The target is a protein from Rhodobacterales annotated as a polyphosphate kinase, possibly just one domain of it. Its binding site combines a histidine-bearing loop, a helix with exposed hydrophobic side chains, an acidic loop and a stretch near the C-terminus.

Target sequence: MIRRALPLLALLGTALSAGGLGAHPHVFVDTGLTLHLDDEARIEAVDVTWAYDEFYSLLVLQDMGLDPDADGVLTPDELRQVEGWDMKWVEGYEGDLYLEGPQDGAVALGPPVPLETRVVEGRLISVHRRPVEPAADAATAVLQAYDPEFYTAYDLTLGVRIAGDAANPLCTVNIDKPDENEAYREARDVMKDFPEDAVGVPLLGHVFAETVTLTCQPAG

Our starting design is a 66-residue minibinder with two helices: GIKAYFQSRLAYLTYIESLILSLLRRVSDRAGRARLQRYLREVRAGMRETREAIAAIDRGEGWWFQ

Here is the predicted structure of the unmutated complex.
């Protein structure tokens, strides 16, 4: 079941065919993360960049009556109208971003704070901030971006960075992609136990998720 | 179930195709039309793949392995 106020992410997708019949989400989102660390190497906020695929972007803009000639260019007034368009989350929607702390404990992220919306070559791009309160120790943090029902595929193609500009950074970022063969075997196992008449869809989203971890210098 | 997942995807792609065709009836800009024609080919390929997945499910075959 889709948990957004409008199931736009679930209804629309895919200028970016992933290949193969078995892994075709509806919406593809090029994703970037900017991690805000405090002086004690704890994550206090995460900025999330979502660059929506061309099909979904086309639908959203046309549904809002924007970009009528479909050239992917908005006027300043049209840009104001689209600001925050993807920030109207329904209750229970977690923003498809998951943070685990020590002992695999889930760390709740705060509600989104919209920071920016733009359109580049017909693609909607938004940035929002998720507060992390209390701040989470970066050295034990594990971050993943995924849709549990796999209607949206998030790919960390825009990269993951730590905010600020330090010549000697406190932490460095690691991004691990799941092994393709292992991911397909796990997906097959999930599917084997899912009855044909079950309500909803098998929860495949985590199987393909990239994993973000940090390697940090000891605090001084 | 999984058939409903692919039926939802087909409905989505069908709506996208309809939108692209509607825009092609009124958009005259050369670059915009070229973009829309590319989208039309891509959405139709996805629709074909999705129909094949649904048909495989109806026949009791594996749908995610090629």
């Amino acid at each position: 079941m889709i948990r957004r106020a409008l199931p736009l992410l679930a209804l629309l997708g895919t200028a970016l065919s992933a290949g193969g019949l078995g892994a075709h989400p509806h919406v593809f989102v090029d994703t970037g993360l900017t991690l805000h660390l405090d002086d004690e190497a704890r994550i206090e906020a995460v900025d999330v960049t979502w660059a929506y695929d061309e099909f979904y972007s086309l639908l959203v803009l046309q549904d809002m009556g924007l970009d009528p000639d479909a050239d992917g260019v908005l006027t300043p007034d049209e840009l104001r109208q689209v600001e925050g368009w993807d920030m109207k989350w329904v209750e229970g929607y977690e923003g498809d971003l998951y943070l685990e702390g020590p002992q695999d404990g889930a760390v709740a992220l705060g509600p989104p704070v919209p920071l920016e919306t733009r359109v580049v070559e017909g693609r909607l791009i938004s940035v929002h901030r998720r507060p992390v309160e209390p701040a989470a120790d970066a050295a034990t943090a594990v971050l993943q971006a995924y849709d549990p029902e796999f209607y949206t595929a998030y790919d960390l193609t825009l990269g993951v960075r730590i905010a600020g500009d330090a010549a000697n950074p406190l932490c460095t970022v690691n991004i691990d992609k799941p092994d393709e063969n292992e991911a397909y075997r796990e997906a097959r196992d999930v599917m084997k136990d899912f009855p044909e008449d079950a309500v909803g869809v098998p929860l495949l989203g985590h199987v393909f998720a990239e994993t973000v971890t940090l390697t940090c210098q000891p605090a001084g | 179930g999984i058939k409903a997942y692919f039926q939802s995807r087909l409905a989505y792609l069908t709506y996208i195709e309809s939108l692209i065709l509607s825009l092609l009836r009124r958009v005259s800009d050369r670059a915009g039309r070229a973009r829309l024609q590319r989208y039309l080919r891509e959405v139709r390929a996805g629709m074909r793949e999705t129909r094949e997945a649904i048909a495989a499910i109806d026949r009791g075959e594996g749908w995610w392995f090629q």

All the structures here are computed rather than measured, so every effect on binding is a prediction. We compare each mutant with the parent sequence, meaning the best design so far. Mutations are always in the binder.

If we put glutamine in place of Ser8, do we lose affinity?

Prediction: Yes, affinity falls. Ser8, in the first helix, hydrogen-bonds to the target's His26, while glutamine finds no lasting partner. The binder shifts, and its Tyr5 loses hydrogen bonds to the target backbone at His24 and Phe150. A short side chain seems to fit better here.

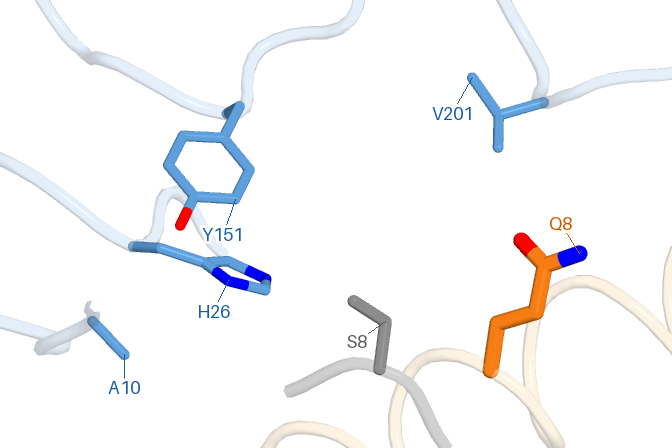
Glutamine (orange) in place of Ser8 (gray), with target residues His26, Tyr151 and Val201 in blue. Dashes in these pictures mark polar contacts in a single prediction; the text follows the consensus of the predictions, so the two can differ.

Does the mutant with tyrosine in place of Val43 lose affinity for the target?

Prediction: Yes, affinity is lost. Val43, in the second helix, rests against the target's Phe55. Tyrosine keeps that contact and also reaches target Leu9, Ala10 and Leu12, but the binder moves and its Tyr5 again loses its hydrogen bonds. The new contacts apparently fail to repay that disruption.

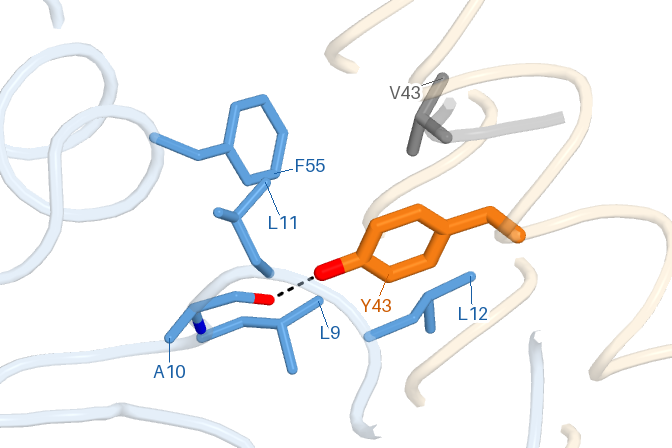
Tyrosine in place of Val43, with target Leu9, Ala10, Leu12 and Phe55.

Before I order the mutant with tyrosine in place of Arg35, tell me: does it hurt binding?

Prediction: Yes, binding suffers badly. From the second helix, Arg35 hydrogen-bonds to the backbone of target Asp71. With tyrosine, the binder cannot be placed reliably. A flexible, positive side chain probably suits this acidic loop better than an aromatic ring.

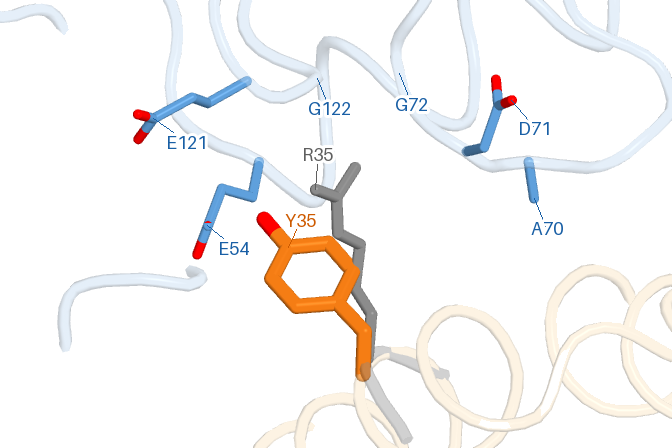
Tyrosine in place of Arg35, overlaid on the parent's pose, with target Glu54, Ala70 and Asp71.

Evaluate methionine in place of Ile16: better binder, worse binder, or equivalent?

Prediction: Worse binder. Both side chains reach from the first helix to target Phe55 and Leu59. With methionine, however, the pose changes and the binder's Val43 leaves Phe55. Branched isoleucine may hold this arrangement more firmly.

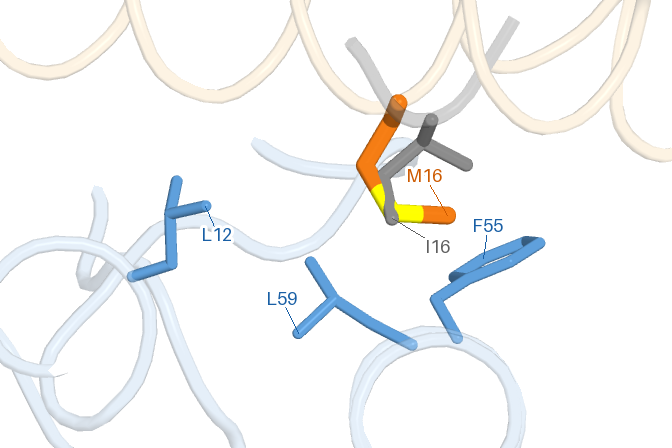
Methionine in place of Ile16, with target Phe55 and Leu59.

If we put asparagine in place of Tyr12, do we lose affinity?

Prediction: Yes, affinity falls sharply. Tyr12, in the first helix, lies against target Leu11 and His26, and the mutant has no dependable binding pose. Small, polar asparagine presumably cannot replace the ring's broad surface.

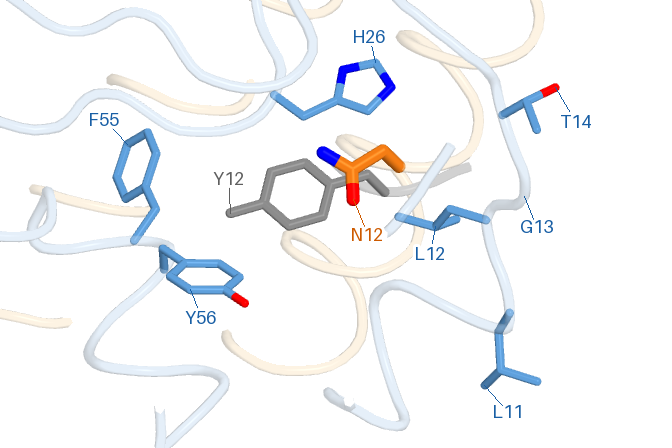
Asparagine in place of Tyr12, with target Leu11, His26 and Tyr56.

Does the mutant with leucine in place of Glu49 lose affinity?

Prediction: Yes, a great deal is lost. Glu49, in the second helix, touches target His24, while leucine leaves the binder's placement uncertain. The histidine may prefer a polar neighbor, but that contact hardly explains so large an effect.

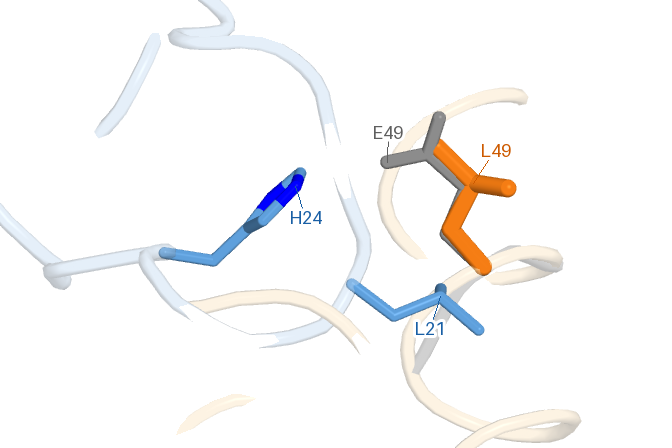
Leucine in place of Glu49, overlaid on the parent's pose, with target Leu21 and His24.

Before lysine in place of Tyr15 goes on the order sheet, does it hurt binding?

Prediction: No, it helps greatly. Tyrosine and lysine both touch target Leu59 from the first helix, so the contacts do not explain the gain. Positive charge may suit a site with so many acidic residues. This mutant replaces the starting design as the parent sequence.

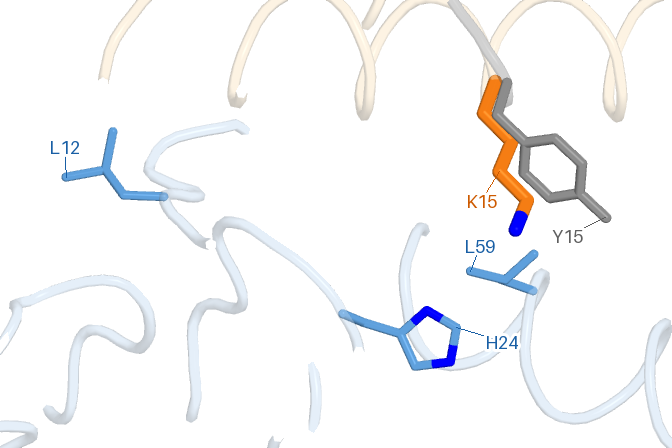
Lysine in place of Tyr15, with target Leu12, His24 and Leu59.

Evaluate arginine in place of Ala31: better, worse, or equivalent?

Prediction: Better binder. Alanine, in the second helix, has no regular partner, whereas arginine reaches target Asp71. The binder's Arg35 also gains a salt bridge to target Glu54. Length and positive charge plausibly both help beside the acidic loop, and Arg31 joins the parent sequence.

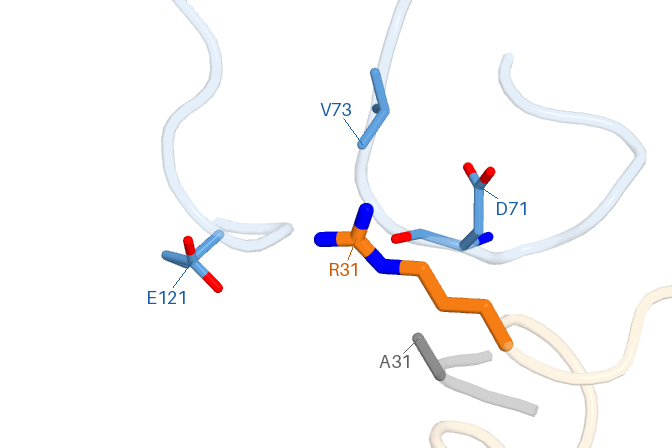
Arginine in place of Ala31, with target Asp71, Val73 and Glu121.

If we put arginine in place of Tyr12 and asparagine in place of Asp29, do we lose affinity?

Prediction: Yes, affinity falls steeply. Asn29, in the connecting loop, removes a negative charge near target Asp69 and Asp71. Arg12 hydrogen-bonds to target His26, but the binder shifts, and its positions 5, 9 and 12 stop packing against that histidine. The earlier Asn12 mutant casts suspicion on losing the ring, though this pair cannot separate the effects.

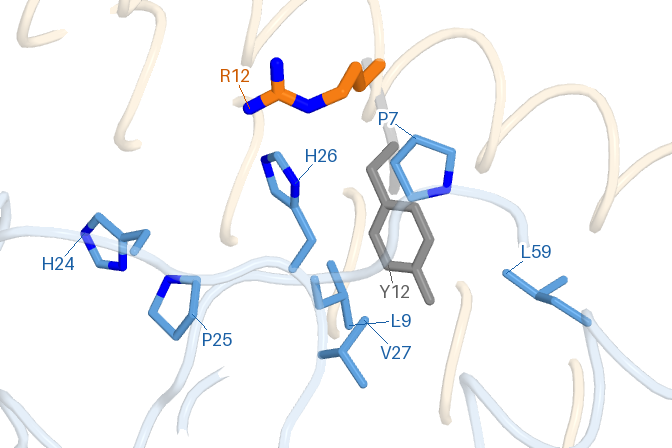
Arginine in place of Tyr12, with target His24, Pro25 and His26.

Does the mutant with aspartate in place of Gly62 lose affinity?

Prediction: No, affinity is roughly preserved. Gly62, in the binder's tail, makes no sustained contact. Aspartate forms a salt bridge with target Arg188 as the pose adjusts. Exposed salt bridges often add little because water competes for the charges, which may apply here. The parent sequence stays as it is.

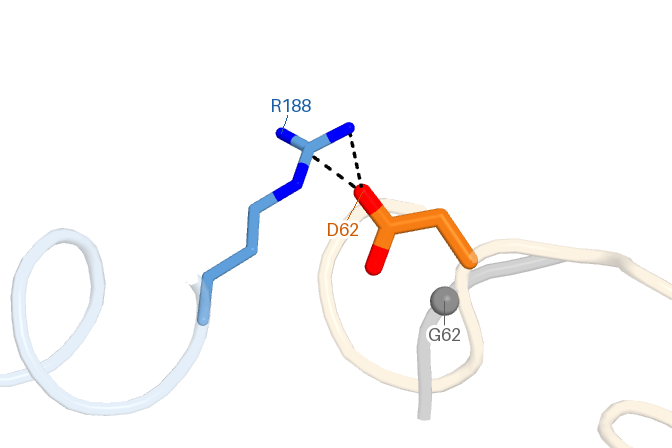
Aspartate in place of Gly62, with target Arg188.

Before I order leucine in place of Tyr39 together with aspartate in place of Gly62, tell me: does the pair hurt binding?

Prediction: No, it helps. In the second helix, Leu39 stays against target Glu54 and Phe55, giving up tyrosine's hydrogen bond to Glu54 and its contact with target Leu58. Asp62 only grazes target Arg188. Since Asp62 alone changes little, leucine probably supplies the gain, perhaps through a neater hydrophobic fit. Both mutations enter the parent sequence.

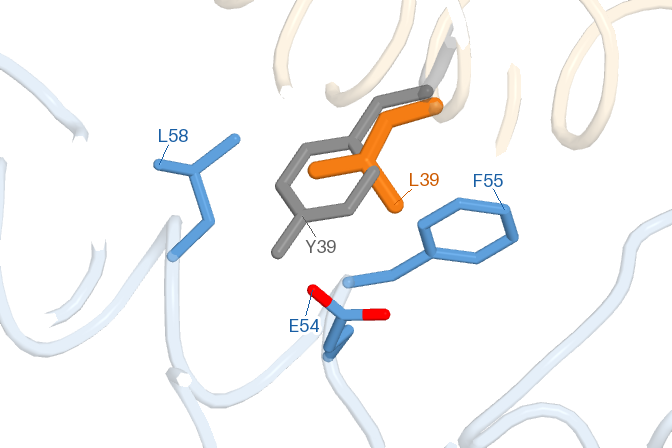
Leucine in place of Tyr39, with target Glu54, Phe55 and Leu58.

Evaluate isoleucine in place of Phe6 with valine in place of Arg38: better, worse, or equivalent?

Prediction: About equivalent. Position 6, in the first helix, trades target Ala23 for His24, and position 38, in the second, loses its salt bridge to target Glu54. The binder shifts, and its Trp63 and Trp64 pick up target His24 and Gly22, which may compensate. Neither mutation is kept.

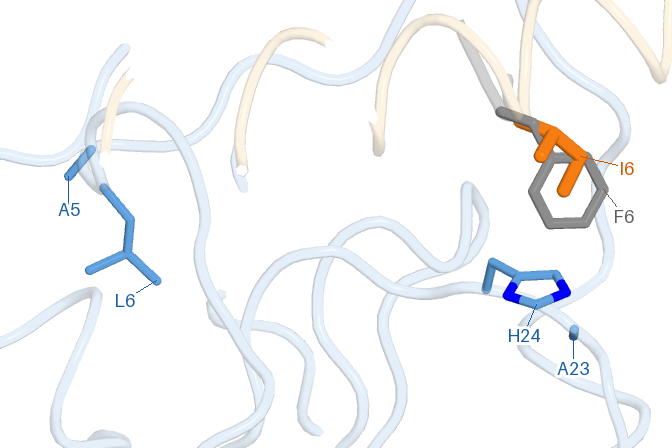
Isoleucine in place of Phe6, with target Ala23 and His24.

If we put tyrosine in place of Arg9 and serine in place of Leu39, do we lose affinity?

Prediction: Yes, affinity falls. Arg9, in the first helix, hydrogen-bonds to target His24, whereas tyrosine engages His26. Ser39 scarcely reaches target Glu54 and Phe55. Losing leucine's packing is a plausible cause, but either mutation could contribute.

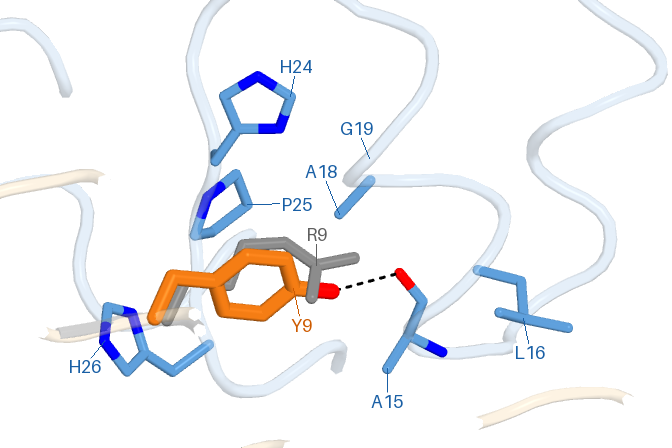
Tyrosine in place of Arg9, with target His24, Pro25 and His26.

Does the mutant with valine in place of Arg9 lose affinity?

Prediction: No, affinity is about the same. Arginine's bonds to target His24 disappear, but in a shifted pose valine leans on target His26 and hydrogen-bonds to it through its own backbone. Arginine thus looks dispensable, hinting that serine is the trouble in the previous pair. The parent sequence keeps Arg9.

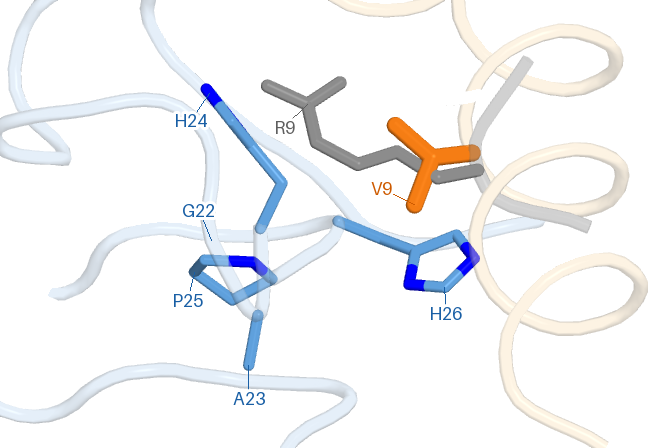
Valine in place of Arg9, with target His24, Pro25 and His26.

Before I order tryptophan in place of Phe6 with glycine in place of Leu39, tell me: does the pair hurt binding?

Prediction: Yes, binding suffers severely. The pose changes, Trp6 loses phenylalanine's contact with target Ala23, and Gly39 only brushes target Phe55. Glycine removes leucine's packing surface and may also loosen the helix, though neither mutation is tested alone.

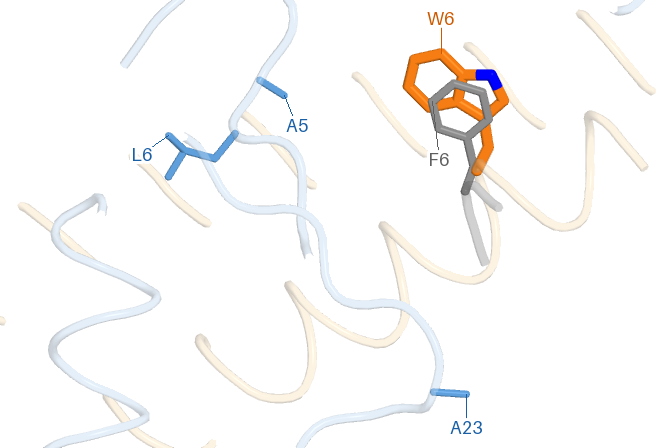
Tryptophan in place of Phe6, with target Ala5, Leu6 and Ala23.

Evaluate phenylalanine in place of Leu36: better, worse, or equivalent?

Prediction: Worse binder. Leu36, in the second helix, sits against target Ala70. The ring also reaches target Leu58, but the binder moves, parting its Leu23 from target Gln62 and its Val27 from target Asp69. The extra bulk seems to unsettle the surrounding fit.

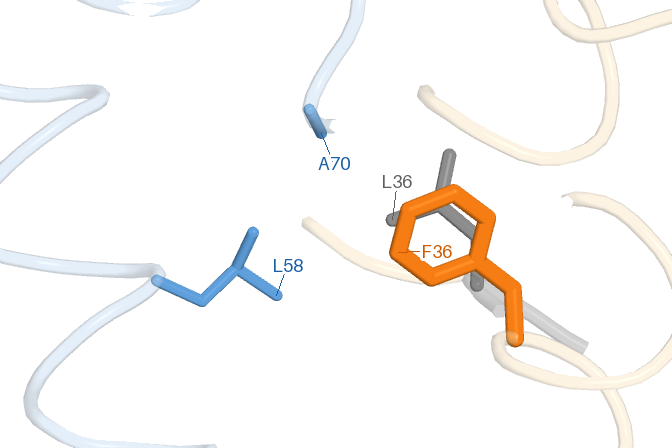
Phenylalanine in place of Leu36, with target Leu58 and Ala70.

If we put lysine in place of Glu42, do we lose affinity?

Prediction: No, affinity is essentially kept. Either side chain lies against target Phe55 from the second helix, although the mutant's Phe6 loses touch with target Ala23. The sign of the charge appears to matter little here, and Glu42 stays.

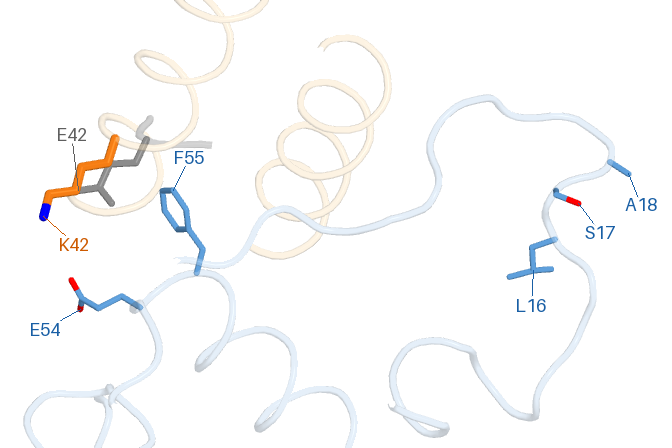
Lysine in place of Glu42, with target Glu54 and Phe55.

The best design overall has lysine in place of Tyr15, arginine in place of Ala31, leucine in place of Tyr39 and aspartate in place of Gly62. Its interface is modeled with confidence, and it is predicted to bind far better than the starting design.

Final sequence: GIKAYFQSRLAYLTKIESLILSLLRRVSDRRGRARLQRLLREVRAGMRETREAIAAIDRGEDWWFQ

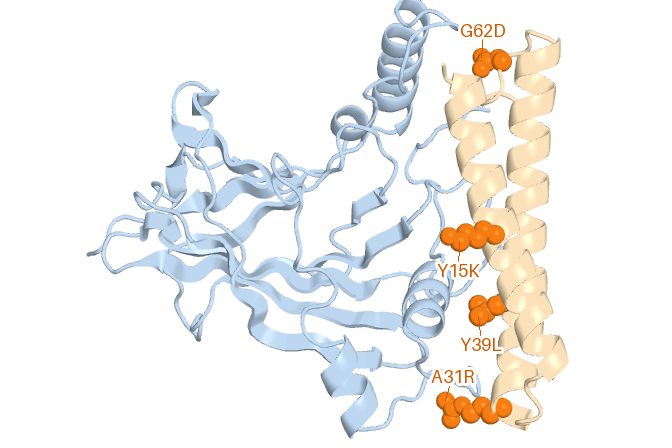
The final complex, with the target pale blue, the binder pale orange and the side chains that differ from the start as orange spheres.

So what does this target want from a binder? At the target's His24 and His26, the predictions favor a small hydrogen-bonding serine at binder position 8, an aromatic ring at 12 and keeping glutamate at 49, with Tyr5 bonded to the backbone of target Phe150. Around the target's Phe55, Leu58, Leu59 and Ala70, they favor branched aliphatic side chains, as in the binder's Ile16, Leu36, Leu39 and Val43, alongside the untested Leu19 and Leu23. Facing target Glu54 and Asp71, they favor arginine at 31 and 35. They also strongly prefer lysine to tyrosine at 15, although it has no stable contact in the final model.

Binder positions 9, 42 and 62 tolerate the single mutations tried. The predictions argue against extra bulk at 8, 36 and 43, against losing the ring at 12 and, less certainly, against very small residues at 39. An added contact is worth having only if the rest of the interface can accommodate it.